# Shaping a minibinder for an MmcQ/YjbR family protein

How does a small helical protein hold a surface that mixes oily, aromatic and charged groups? Covering nonpolar atoms pays, but every polar group buried loses its water and needs a new partner. Our target, an MmcQ/YjbR family DNA-binding protein from Acidobacteriota, poses this problem to a 65-residue binder. All structures and binding outcomes here are computed, not measured.

Target: MMNAEHFRRIALQMEGAIEGAHMGHPDFRVNGRIFATLHPDLQRGMVKLTPEQQQRFTRENPEMFVPESGAWGRQGCTRVRLDLVGEDALGETITLAWQNTTRKNVVGQAKPKRKTRSIPPSPKR

Starting binder: MTERERELLRAARDFDAEERRLALEVARELSEEEFRQLLRDLEQIVGSSPEEYLRAHLERARRAR

Each step changes the best binder so far, called the incumbent, and is judged against it.

## Step 1

True or false: V46->T changes predicted binding very little? True, so the incumbent stays. Loop residue V46 touches the target's H22, I34 and W72, with a backbone hydrogen bond to H22. Threonine, similar in shape but polar, keeps only the H22 packing. A salt bridge appearing between binder E19 and target R74 may compensate.

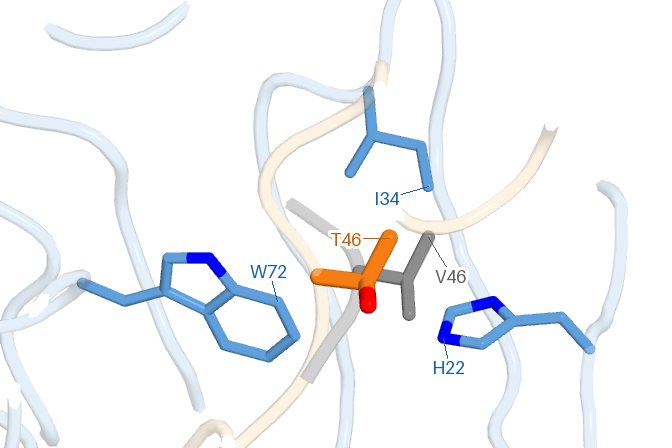
V46->T beside target H22, I34 and W72, with the old side chain gray, the new orange and target residues blue. These views use one predicted model apiece and draw its polar contacts as dashes; the text follows the consensus of the predictions, so the two can differ.

## Step 2

Do D41->E and I45->L together tighten or loosen predicted binding? Neither, and the incumbent remains. In helix 3, glutamate loses aspartate's contact with target H22. In the following loop, leucine gives up a backbone hydrogen bond to target K48 but still packs against K48 and W72, and adds Q75.

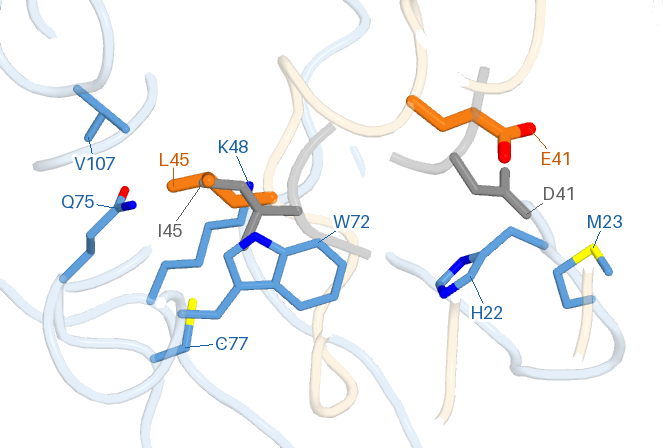
D41->E and I45->L near target H22, K48, W72 and Q75.

## Step 3

Do F15->H and Q44->F make a better or a worse binder? A worse one, the prediction says, with no reliable placement on the target. Loop residue F15 normally rests on target A71, while Q44 in helix 3 hydrogen-bonds to the backbone of target G32 and I34. Phenylalanine's side chain cannot make such bonds, but either change could be responsible.

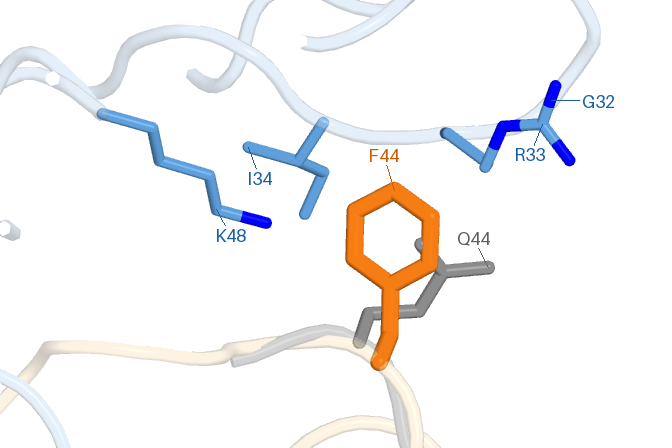
Q44->F laid onto the earlier pose, near target G32, I34 and K48.

## Step 4

Is the pairing of D41->F and S48->F enhancing, neutral or detrimental for predicted affinity? Neutral, so neither is kept. F41 touches target H22 and M23. Where loop residue S48 meets only target H39, phenylalanine also reaches H25, T37, L38, G45 and M46. Binder Q44 loses its hydrogen bonds, however, perhaps cancelling the extra packing.

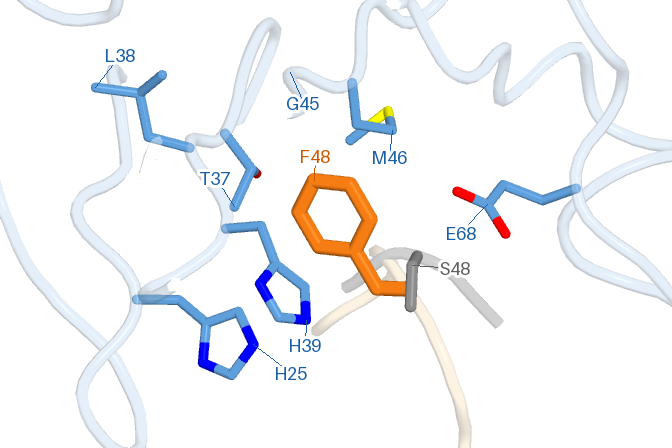
S48->F among target H25, T37, H39 and M46.

## Step 5

True or false: F15->I leaves predicted binding about the same? False; it deteriorates, and the binder's position becomes uncertain. Isoleucine is still hydrophobic, which suggests that the surface around target A71 favors a broad phenyl ring over a branched chain.

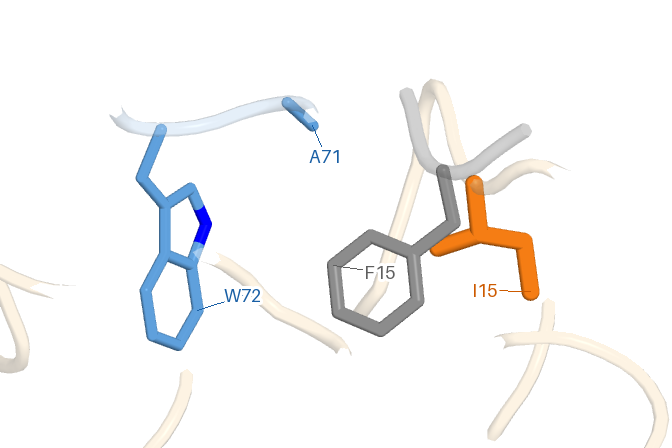
F15->I laid onto the earlier pose, beside target A71 and W72.

## Step 6

Does I45->K bind more tightly or more loosely in the model? About as well, leaving the incumbent in place. Lysine loses the contacts with target K48, but lies along W72, Q75 and C77 and hydrogen-bonds to Q75. Its long hydrocarbon stem plausibly substitutes for isoleucine.

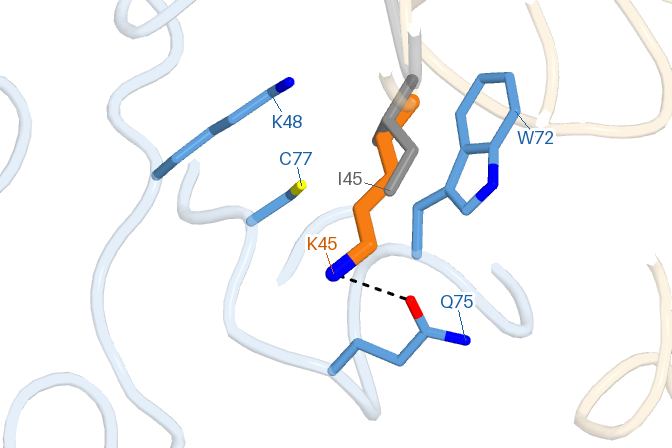
I45->K near target K48, W72, Q75 and C77.

## Step 7

Should we expect a better or a worse binder from S48->G with A56->E? A better one, which becomes the incumbent. Flexible glycine trades contact with target H39 for a backbone hydrogen bond to E68. In helix 4, alanine only grazes target M23, whereas the longer glutamate packs against it and hydrogen-bonds to H25. Either change, or both, could supply the gain.

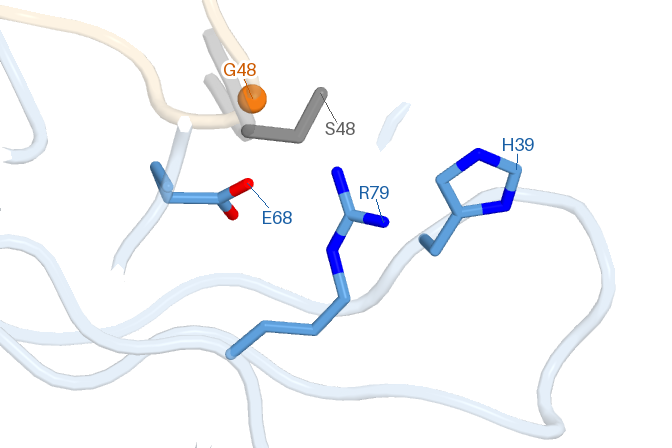
S48->G near target H39, E68 and R79.

## Step 8

How would you classify the predicted effect of D14->E? Enhancing, and we carry it forward. This loop residue keeps its backbone hydrogen bond to target R74 and, one carbon longer, packs against Q75 instead of hydrogen-bonding to it. Binder E56 also settles against target H25, so the benefit may be partly indirect.

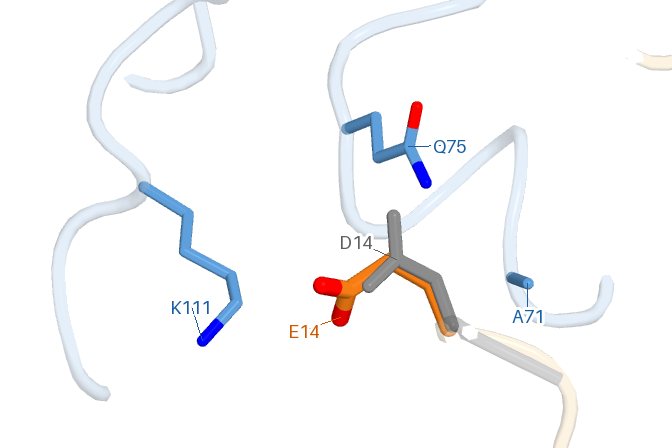
D14->E near target A71, Q75 and K111.

## Step 9

True or false: I45->P makes little difference to predicted binding? False; binding weakens. Proline keeps isoleucine's contacts with target K48 and W72 and adds C77, but neighboring binder Q44 loses its backbone hydrogen bond to K48. The rigid ring may constrain the loop awkwardly.

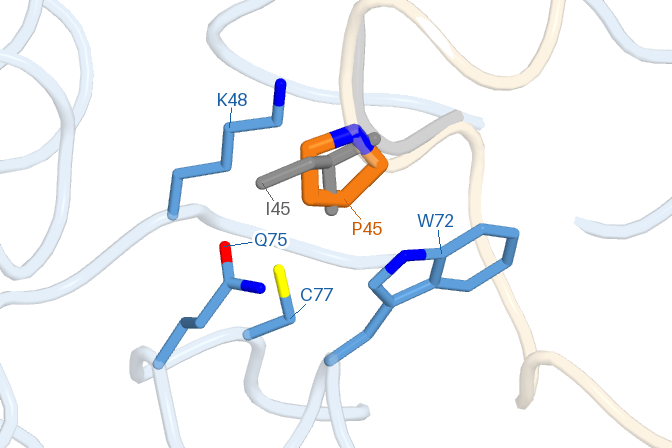
I45->P beside target K48, W72 and C77.

## Step 10

With L42->I and P50->R, is the modelled grip tighter or looser? Far looser, with no dependable binding arrangement. In the incumbent, L42 in helix 3 and P50 in helix 4 both lean on target W72. Disturbing that packing is a plausible cause, though this step cannot divide the blame.

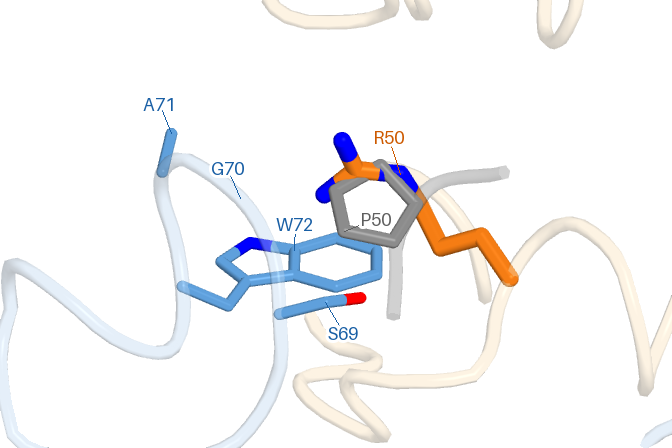
P50->R near target S69, G70, A71 and W72.

## Step 11

Does I45->N give a better or a worse binder? A far worse one, by prediction. Asparagine adds hydrogen bonds to target W72 and Q75, yet stops packing against K48. Short and polar, it offers little of the hydrocarbon that isoleucine, leucine and lysine provide, and the new bonds apparently cannot make up for that.

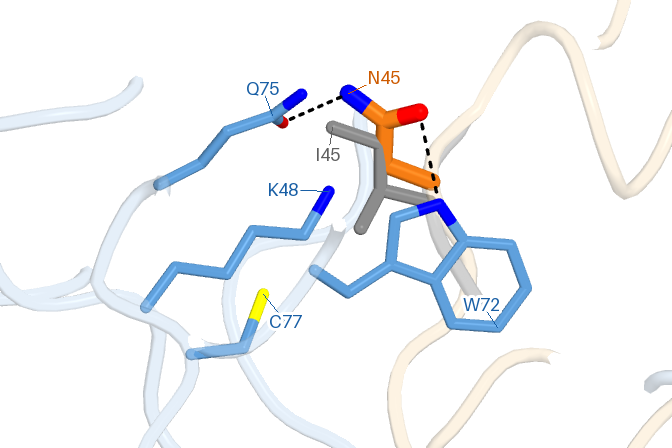
I45->N near target K48, W72 and Q75.

## Step 12

Are L42->Y and E52->D together enhancing, neutral or detrimental? Strongly detrimental to predicted affinity. Tyrosine still touches target W72, but binder F15 no longer does. In helix 4, the shorter aspartate loses E52's salt bridge to target R79. Crowding and the lost charge pair could both contribute.

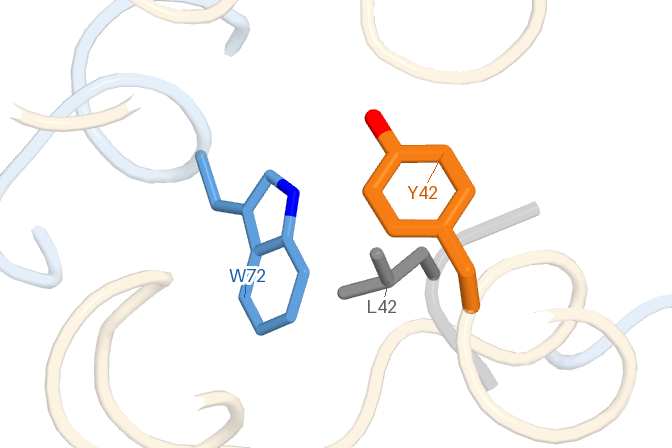
L42->Y beside target W72.

## Step 13

True or false: D41->A hardly alters predicted binding? False; it deteriorates sharply. D41 only brushes target H22, and alanine makes no lasting contact, so local contacts explain little. Farther away, binder F15 leaves target W72 and binder E52 loses its bridge to R79, hinting at a wider shift.

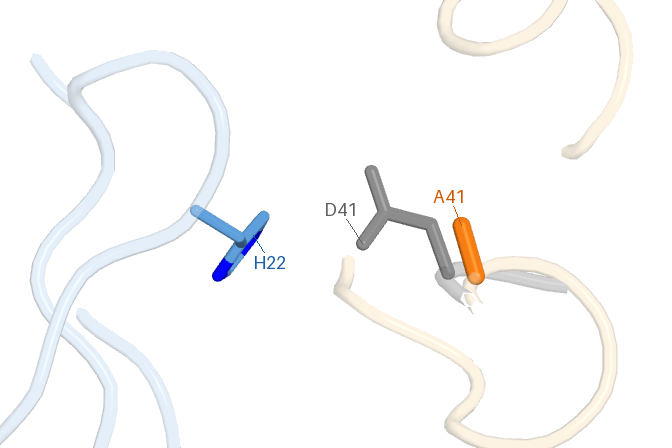
D41->A beside target H22.

## Step 14

Is E52->I expected to bind more tightly or more loosely? Much more loosely. Isoleucine cannot pair with target R79 and finds no other steady partner, although binder R60 gains a hydrogen bond to the backbone of target M23. This single change suggests that the salt bridge matters.

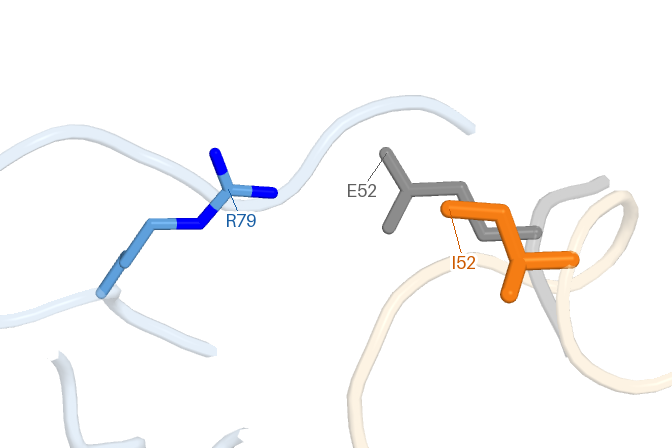
E52->I beside target R79.

## Step 15

Does P50->R alone make the binder better or worse? Far worse in the prediction, which again cannot place it with confidence. This change therefore suffices for a loss like that in step 10. Compact proline probably suits both target W72 and the start of helix 4 better than long, charged arginine does.

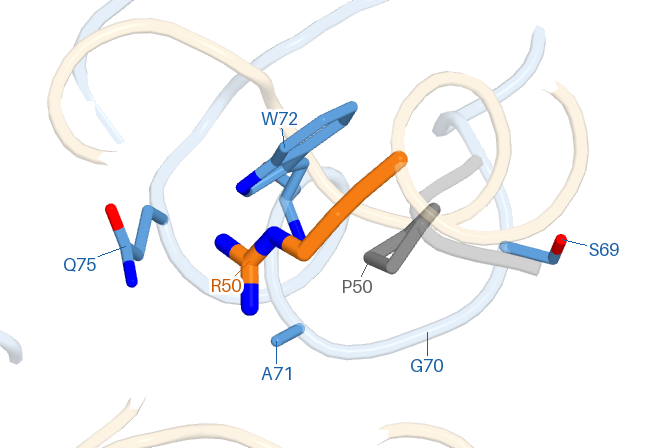
P50->R laid onto the earlier pose, near target G70, A71 and W72.

## Step 16

How should we classify I45->V with V46->N? As detrimental to predicted affinity. V45 still packs on target K48 and W72, and adds C77, but loses the backbone hydrogen bond to K48. N46 loses target I34 and the backbone bond to H22. Binder Y53 also moves from target M23 to H22, and neither change can be singled out.

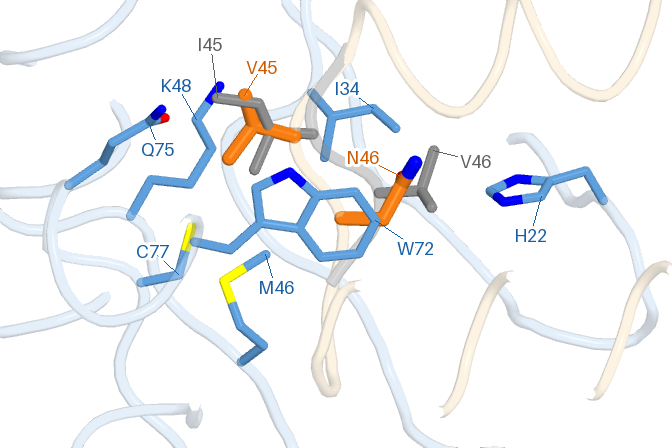
I45->V and V46->N near target H22, I34, K48 and W72.

## Step 17

True or false: V46->Y with E52->D changes predicted binding very little? False; it falls steeply. Tyrosine keeps target H22 and I34 but leaves W72, and the backbone hydrogen bond switches from H22 to T37. Aspartate again fails to bridge to target R79, so we cannot blame the tyrosine alone.

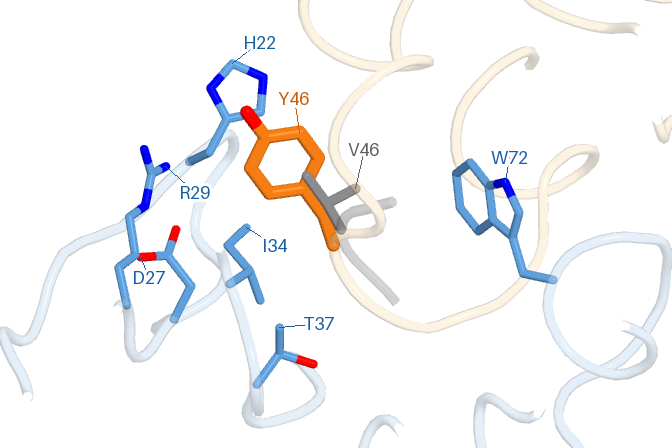
V46->Y among target H22, I34, T37 and W72.

## Step 18

Does H57->N tighten or loosen predicted binding? It tightens it, giving a new incumbent. Histidine and the smaller asparagine both rest on target M23 from helix 4, so the contacts do not explain the gain.

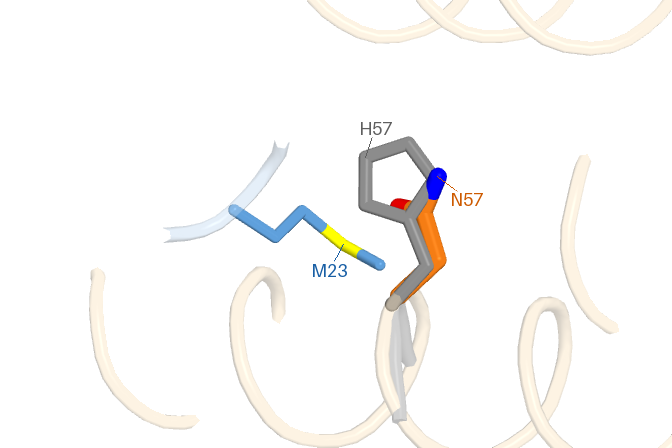
H57->N beside target M23.

## Step 19

Do G48->S and R60->K yield a better or a worse binder? A far worse one, the model predicts. Serine returns to target H39 and gives up the backbone hydrogen bond to E68, while lysine in helix 4 keeps arginine's contact with target M23. The lost bond is a natural suspect, but the changes are not tested separately.

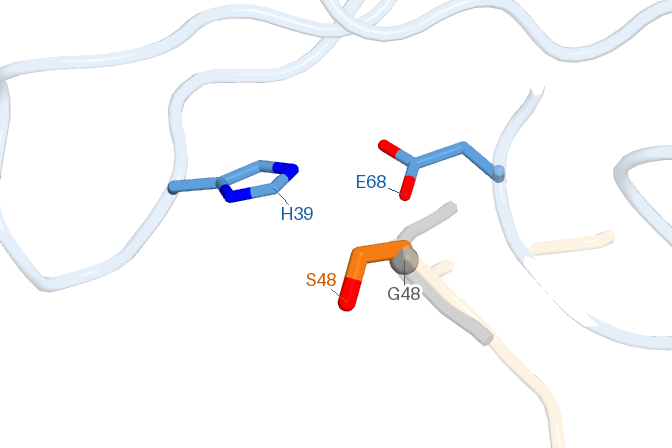
G48->S near target H39 and E68.

## What this target wants

The best design comes from step 18. It carries D14->E, S48->G, A56->E and H57->N, and is predicted to bind far better than the start, with a confidently modelled interface.

Final binder: MTERERELLRAAREFDAEERRLALEVARELSEEEFRQLLRDLEQIVGGSPEEYLRENLERARRAR

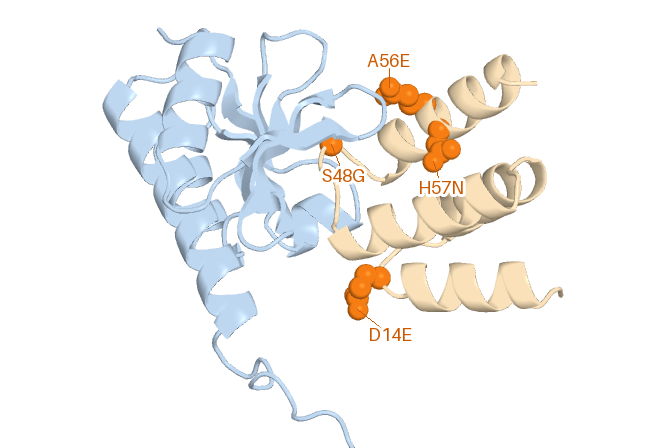
The final complex, with the target pale blue, the binder pale orange and the changed side chains as orange spheres.

The predictions favor a nonpolar collar around target W72, built from binder F15, L42, I45, V46, P50 and Y53. Keep the phenyl ring at 15, proline at 50 and a substantial hydrocarbon chain at 45. Valine suits 46, although threonine is tolerated in the starting design.

Around that collar, they favor polar groups with the right reach. Binder E52 pairs with target R79, Q44 bonds to the backbone of target G32 and I34, and E14 lies against target Q75. Binder G48 and E56, favored as a pair, meet target E68 and H25 respectively, while binder Y53, E56, N57 and R60 cover target M23.

The predictions argue against isoleucine at binder position 15 or 52, alanine at 41, proline or asparagine at 45, and arginine at 50. They also warn against valuing added contacts that come at the cost of existing packing or hydrogen bonds.